This site poses a problem of mixed chemistry: long, positively charged side chains lie beside hydrophobic patches and the exposed backbone of a strand, and a binder has to accommodate them all. The target is a DUF4433 domain-containing protein from a viral metagenome, and the binder is a helical miniprotein of 72 residues. Every structure and binding effect here is computed rather than measured.

Target sequence: MRIKLYHFTSRHHIRGCIKEGLKFGHIPVSIDPPKIIPGYQWLTKNKSFEQEWEKYSSLKYRRNYYQITIIIPKKYQKNLYKWLFFCKNTTNPEIINASKTLNMFGDPHKWYIYRGIVSPDWFVKVNINPEYTKSGRGLRIW

Starting binder: MRKLTKAERELIAKALDLAEEYRNALSGISESEKDAIYDSFASEIAEAANKRDEEKIRNIISELKELIAELN

Modelled complex:
């Protein structure tokens, strides 16, 4: 089965993603104290740059600057989970609790997590947010 | 659409590195204007990558190298 998924990332991270794949992702499980579970990469079936989780971000950089289109090979799909199914089947109380908040902000039925490294060999396409494609072209010639 | 080859990903990453380097080397203009210059190059790199136009990406790399050299 072919599954096409999307990853949104910042200007600061795109080059690392293209070179090494997705490897620094995590599940955020607490804000205070800050705590994460490393080793999980986030993907979505939602191709829109208008991601709900970005609208509520307090980060000073945009995480929806680039969209990477990814096709995960069948033999690696055993590491891929629908997020809501993962939440339903986990016994980790930190994930259960954190998911209540995470699931309020976006379209969690379209979210996937990948346990491990999403290989750059699986990348099909890199797009920039259309918000940025309208500016700056004339300045390049200056 | 086929997957990007390692060679294509290396070209894309190199071009984006140079676009960032050029943007950061500029002086005498606002941060917003520097970002607009980066966005222009990044848009062309992404478009060329999606068309699998390696020659275009190499040309952008050459252009960026010349622009950076002119600042020094």
């Amino acid at each position: 089965m072919r599954i096409k998924l999307y990853h949104f990332t910042s200007r600061h991270h795109i080059r690392g993603c293209i070179k090494e794949g997705l490897k620094f992702g995590h599940i955020p499980v607490s804000i205070d104290p800050p705590k994460i579970i490393p080793g999980y990469q986030w993907l979505t079936k939602n191709k829109s740059f208008e991601q709900e989780w970005e609208k509520y971000s307090s980060l000073k950089y945009r995480r929806n600057y680039y969209q990477i289109t990814i096709i995960i090979p069948k033999k690696y799909q055993k590491n891929l989970y629908k997020w809501l199914f993962f939440c339903k089947n986990t016994t980790n109380p930190e994930i259960i609790n954190a998911s209540k908040t995470l699931n309020m902000f976006g379209d969690p039925h379209k979210w996937y997590i990948y346990r491990g490294i999403v290989s750059p060999d699986w990348f099909v396409k890199v797009n920039i947010n259309p918000e940025y494609t309208k500016s700056g072209r004339g300045l390049r010639i200056w | 659409m086929r997957k990007l080859t390692k060679a294509e990903r290396e070209l894309i990453a190199k071009a984006l590195d140079l676009a960032e380097e050029y943007r950061n080397a500029l002086s005498g203009i606002s941060e917003s204007e520097k970002d607009a210059i980066y966005d222009s190059f990044a848009s062309e790199i992404a478009e060329a990558a999606n068309k699998r136009d390696e020659e275009k990406i190499r040309n952008i790399i050459s252009e960026l190298k010349e622009l950076i050299a002119e600042l020094n």

Each candidate is built on the baseline, the best design so far, and compared with it.

## Candidate 1

The binder changes leucine 26 to arginine and serine 40 to alanine. Leu26 has no stable contact, while Ser40 hydrogen-bonds to the backbone of target Gly136. Once both are replaced, predicted affinity is about the same, so the baseline stays. Both new residues only graze the target, suggesting that the hydrogen bond is dispensable.

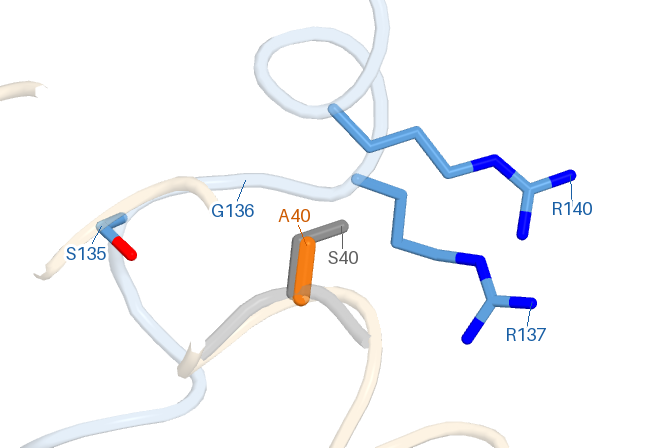
Serine 40 to alanine near target Gly136 and Arg137, with the old side chain gray, the new one orange and target residues blue. In every panel, a dashed line is a polar contact in that particular model; the description keeps to bonds found in a majority of the models.

## Candidate 2

Next come arginine 2 to tyrosine and arginine 23 to glutamine. Binder Arg2 brushes target Val124, and binder Arg23 sits near the like charge of target Arg11. This form is predicted to grip far less tightly and is dropped. No reliable pose emerges, so contacts cannot explain the loss.

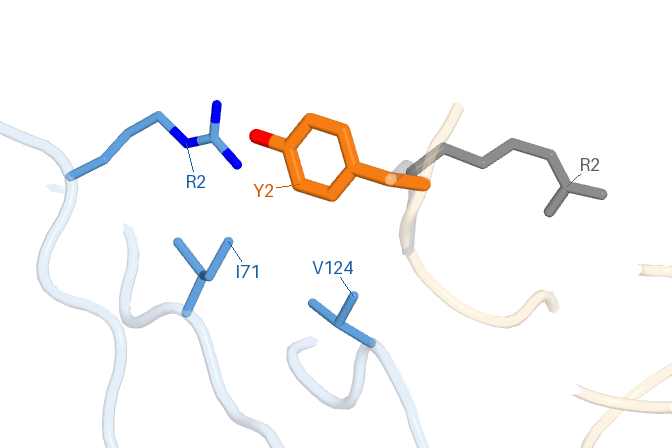
Binder arginine 2 to tyrosine, with the target's Arg2, Ile71 and Val124.

## Candidate 3

This candidate pairs glutamate 20 to lysine with tyrosine 38 to glutamate. Glu20 forms a salt bridge with target Arg11; Tyr38 rests against target Arg11 and Tyr65 and hydrogen-bonds to Tyr66. As a result of the replacements, predicted affinity decreases, and the baseline stands. Lys20 puts a positive charge beside target Arg15, while Glu38 hardly reaches Arg11. Repulsion and lost aromatic packing may both contribute.

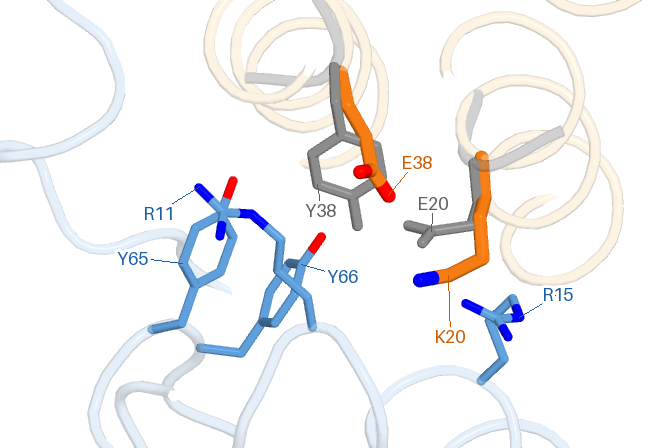
Tyrosine 38 to glutamate and glutamate 20 to lysine, with target Arg11, Arg15, Tyr65 and Tyr66.

## Candidate 4

The replacements are leucine 4 to glycine and glutamate 44 to arginine. Leu4 pairs its backbone with target Phe123 and lies against Phe123 and Val124; Glu44 forms salt bridges with target Arg137 and Arg140. With these changes, the binder is expected to bind less tightly, so neither is kept. The pose shifts, Gly4 only skims target Trp142, and Arg44 finds no steady partner. Losing either the hydrophobic anchor or the charge pairing could be responsible.

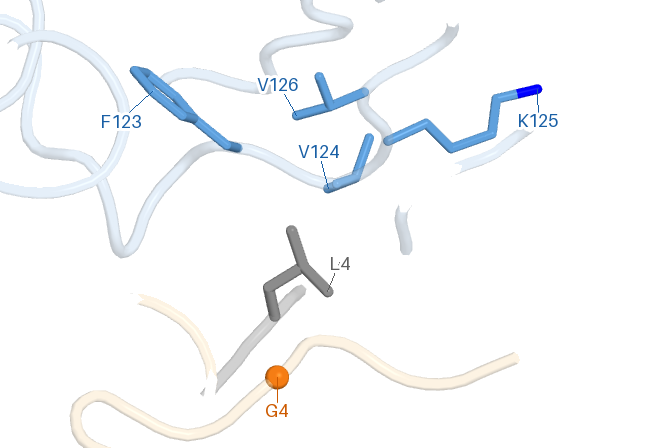
Leucine 4 to glycine beside target Phe123 through Val126.

## Candidate 5

Leucine 26 to alanine accompanies phenylalanine 41 to glycine. Leu26 has no regular partner, whereas Phe41 lies against target Arg140. In this variant, the modelled interaction is greatly weakened, and it is discarded. There is no trustworthy pose. Gly41 is the likelier cause, since glycine removes the ring and destabilizes helices, but it is not tested alone.

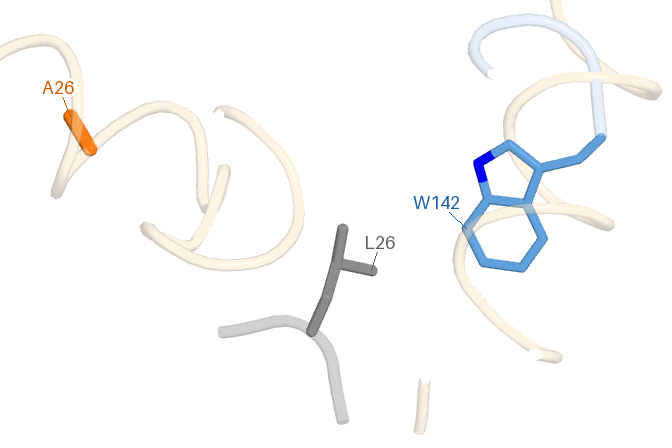
Leucine 26 to alanine near target Trp142, with the variant laid onto the earlier pose.

## Candidate 6

A single replacement, arginine 23 to histidine, alters the residue facing the like charge of target Arg11. Relative to the baseline, it is predicted to benefit binding, and it is carried forward. His23 hydrogen-bonds to Arg11 and nestles against it. A mostly neutral ring probably turns repulsion into attraction. Glutamine also removed the charge, but its effect cannot be separated from the replacement at position 2.

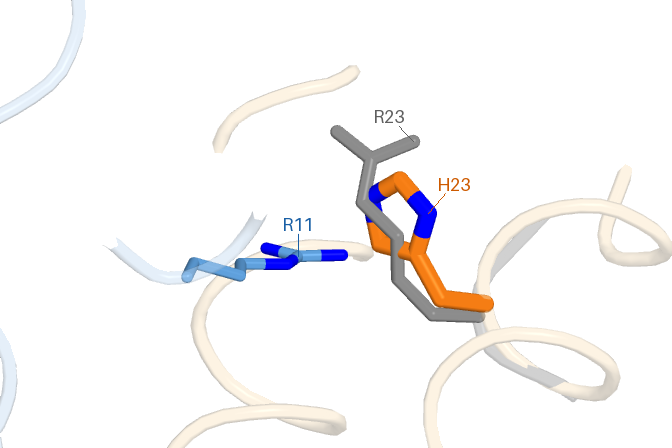
Arginine 23 to histidine beside target Arg11.

## Candidate 7

The binder now changes glutamate 33 to aspartate and asparagine 50 to lysine. Glu33 touches target Leu139; Asn50 rests on target Lys125 and hydrogen-bonds to Asn127 and the Val126 backbone. Once these replacements are in, predicted affinity is far lower, and the baseline remains. The pose shifts: Asp33 loses contact, Lys50 pairs its backbone with target Ile141, and binder Leu4 leaves target Phe123. Lysine plausibly cannot reproduce the amide's hold on the strand, though Asp33 may contribute.

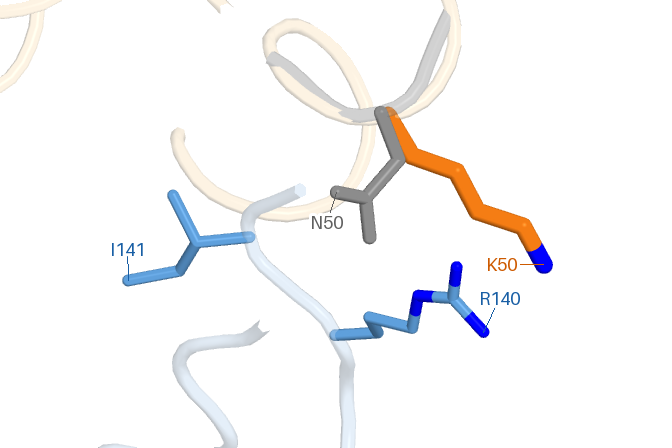
Asparagine 50 to lysine near target Arg140 and Ile141, with the old binder laid onto the new pose.

## Candidate 8

Lysine 3 to proline comes with serine 43 to alanine. Lys3 grazes target Asp121, Phe123 and Val124, and Ser43 grazes target Ile128, Tyr132 and Thr133. This form is predicted to grip more tightly and becomes the baseline. Both new residues still touch only lightly, so their contacts do not explain the gain. Proline may stiffen the loop, and alanine may steady the helix.

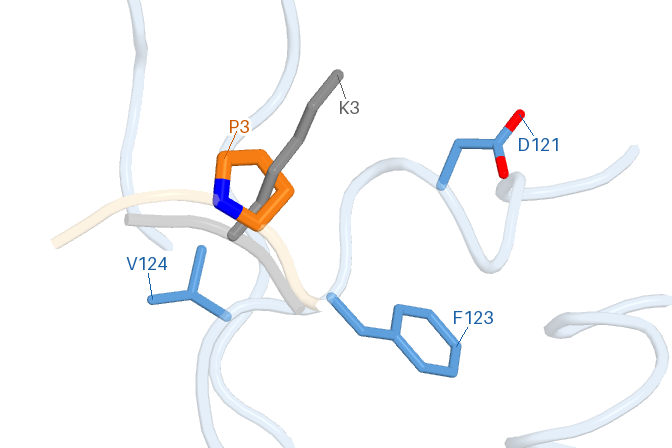
Lysine 3 to proline beside target Asp121, Phe123 and Val124.

## Candidate 9

Here the replacements are proline 3 to leucine and aspartate 39 to glutamate. Pro3 skims the target around Phe123; Asp39 hydrogen-bonds to target Tyr65 and leans on Tyr132. As a result, computed affinity decreases, and the pair is set aside. Leu3 reaches target Trp122 and Glu39 keeps the aspartate's partners, so the contacts offer no clear reason.

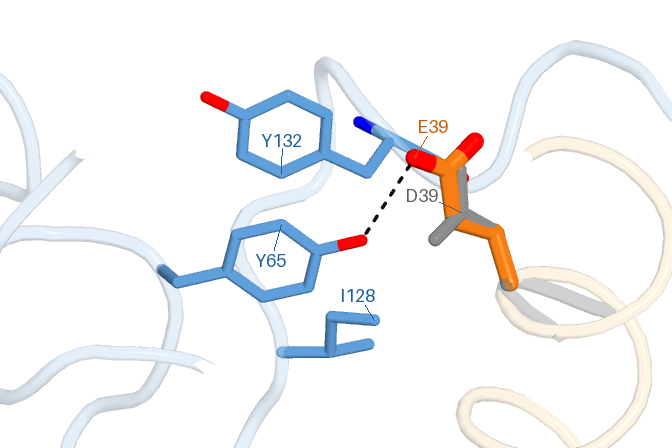
Aspartate 39 to glutamate among target Tyr65, Ile128 and Tyr132.

## Candidate 10

This candidate combines leucine 16 to alanine with glutamate 33 to valine. Leu16 sits against target Ile14 and Arg15, while Glu33 brushes target Ile141. With both replacements, the binder is expected to bind far less tightly, so the baseline stays. Ala16 scarcely reaches Ile14, and Val33 has no stable contact. An underfilled hydrophobic patch is a reasonable explanation, though Val33 cannot be excluded.

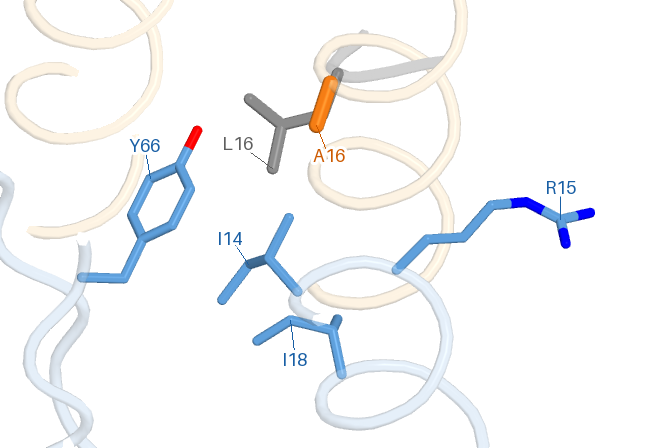
Leucine 16 to alanine among target Ile14, Arg15, Ile18 and Tyr66.

## Candidate 11

Serine 32 to glycine alters a binder residue with no steady target contact. In this variant, the predicted interaction is essentially preserved, and the baseline is unchanged. Gly32 also stays clear of the target, which probably explains the indifference.

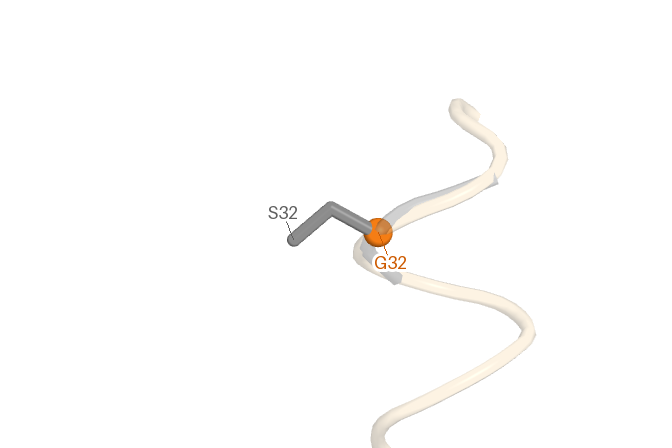
Serine 32 to glycine, with no target residue close enough to draw.

## Candidate 12

Aspartate 39 to isoleucine replaces the binder's contact with target Tyr65 and Tyr132. The change is predicted to be roughly neutral for binding and is not adopted. Ile39 gives up the hydrogen bond but lies against target Tyr132 and Thr133, suggesting that nonpolar packing can substitute for it.

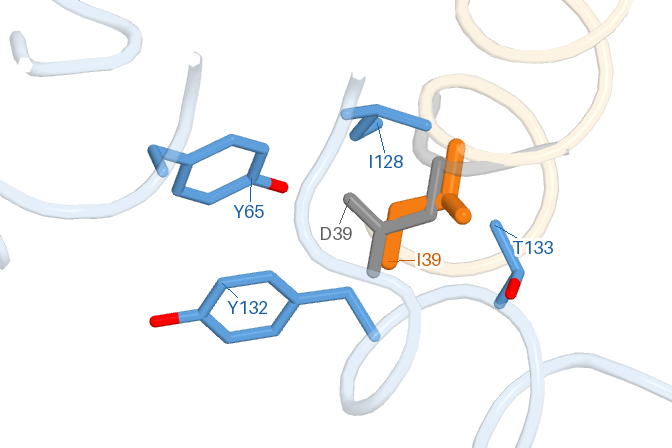
Aspartate 39 to isoleucine among target Tyr65, Ile128, Tyr132 and Thr133.

## Candidate 13

Leucine 16 to tyrosine enlarges the side chain resting on target Ile14 and Arg15. Once tyrosine is in the sequence, predicted affinity is far lower, and leucine stays. Tyr16 reaches target Ile14, Ile18 and Tyr66, but binder Glu20 loses its salt bridge to target Arg15, and binder Arg9 its hydrogen bond to target Pro120. The ring probably displaces its helix. Together with the alanine result, this suggests a space sized for leucine.

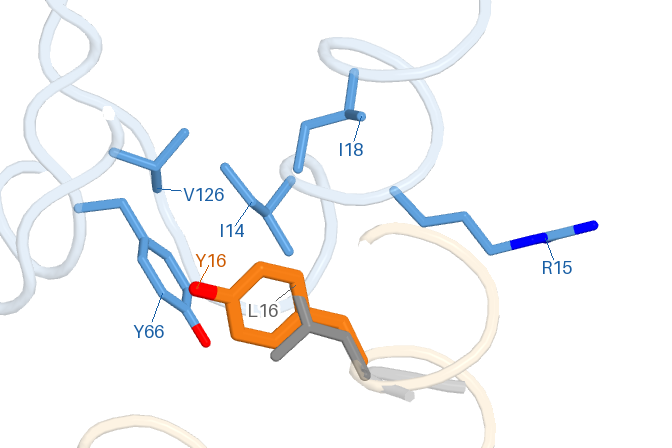
Leucine 16 to tyrosine among target Ile14, Arg15, Ile18, Tyr66 and Val126.

## Candidate 14

Aspartate 39 to alanine joins alanine 46 to threonine. Asp39 engages target Tyr65 and Tyr132, while Ala46 only just meets target Val126 and Ile128. This form is predicted to grip more tightly, and both replacements enter the baseline. Ala39 settles against target Thr133, Thr46 against Val126, and binder Asp35 now touches target Leu59. The branched threonine may fill a gap while alanine lets the helix seat better, but neither is isolated.

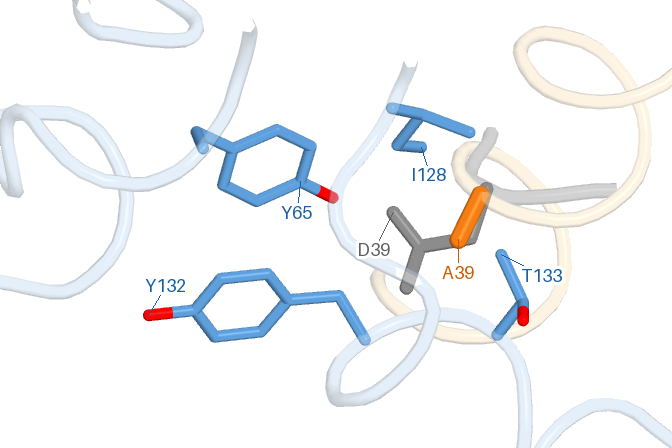
Aspartate 39 to alanine among target Tyr65, Ile128, Tyr132 and Thr133.

## Candidate 15

The binder changes methionine 1 to glutamine and lysine 56 to arginine. Met1 lies on target Lys125, and Lys56 has no regular partner. As a result of these replacements, predicted affinity roughly holds, as does the baseline. Gln1 rests on target Val124, and Arg56 approaches the like charge of target Arg140. Both positions may be too peripheral to matter much.

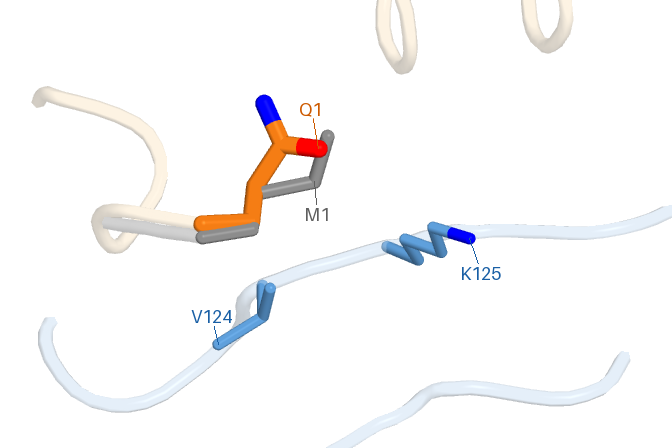
Methionine 1 to glutamine beside target Val124 and Lys125.

## Candidate 16

Proline 3 to lysine is paired with asparagine 24 to aspartate. Pro3 now rests on target Val124, and Asn24 brushes target Lys60. With this pair, the binder is expected to bind about as tightly, so the baseline is retained. Lys3 reaches target Ile71 and Trp122, while Asp24 makes no stable contact. Proline therefore seems inessential in this background.

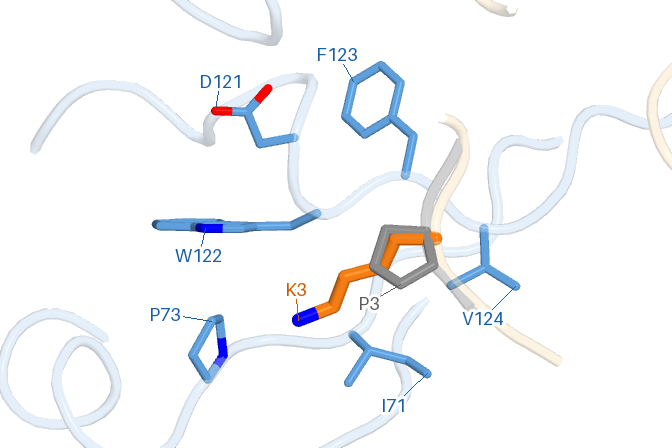
Proline 3 to lysine near target Ile71, Trp122 and Val124.

## Candidate 17

Alanine 43 to serine restores the starting residue where the binder grazes target Ile128 and Thr133. In this variant, the modelled interaction is about preserved, and alanine stays. Ser43 makes the same light contacts, so either small residue appears to fit.

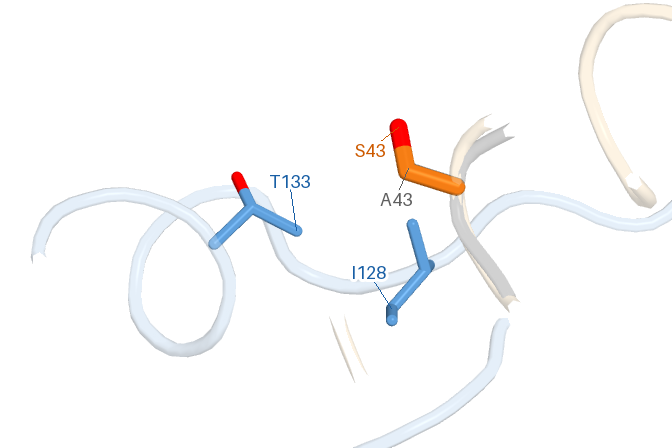
Alanine 43 to serine beside target Ile128 and Thr133.

## What this target wants

The best design is candidate 14, carrying Pro3, His23, Ala39, Ala43 and Thr46. It is predicted to bind far better than the starting binder, with a confidently modelled interface.

Final binder: MRPLTKAERELIAKALDLAEEYHNALSGISESEKDAIYASFAAEITEAANKRDEEKIRNIISELKELIAELN

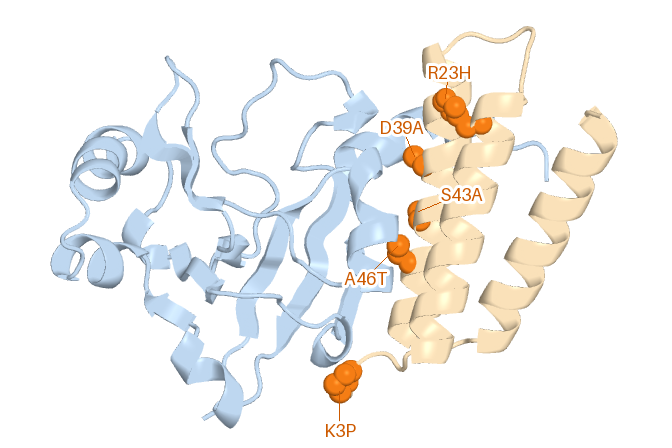
The final complex, with the target pale blue, the binder pale orange and side chains that differ from the start as orange spheres.

The predictions favor acidic or neutral partners for the target's arginines. Binder His23, Glu20, Asp35 and Tyr38 surround target Arg11, and binder Asp17 pairs with target Arg15. Binder Glu44 and Glu63 form salt bridges with target Arg140, while binder Phe41 lies against it.

Along the target's strand edge, they favor binder Leu4 at Phe123 and the amide of binder Asn50 at Val126 and Asn127. Elsewhere in the binder, they favor leucine at 16 and alanine at 39 together with threonine at 46, while either small residue tried at 43 fits.

They disfavor positive charge facing target Arg11 or Arg15, a much larger or smaller residue at binder position 16, and glycine in place of a packing side chain. The evidence is clearest for histidine at 23 and against tyrosine at 16, each tested alone; most other preferences are inferred from paired replacements and modelled contacts.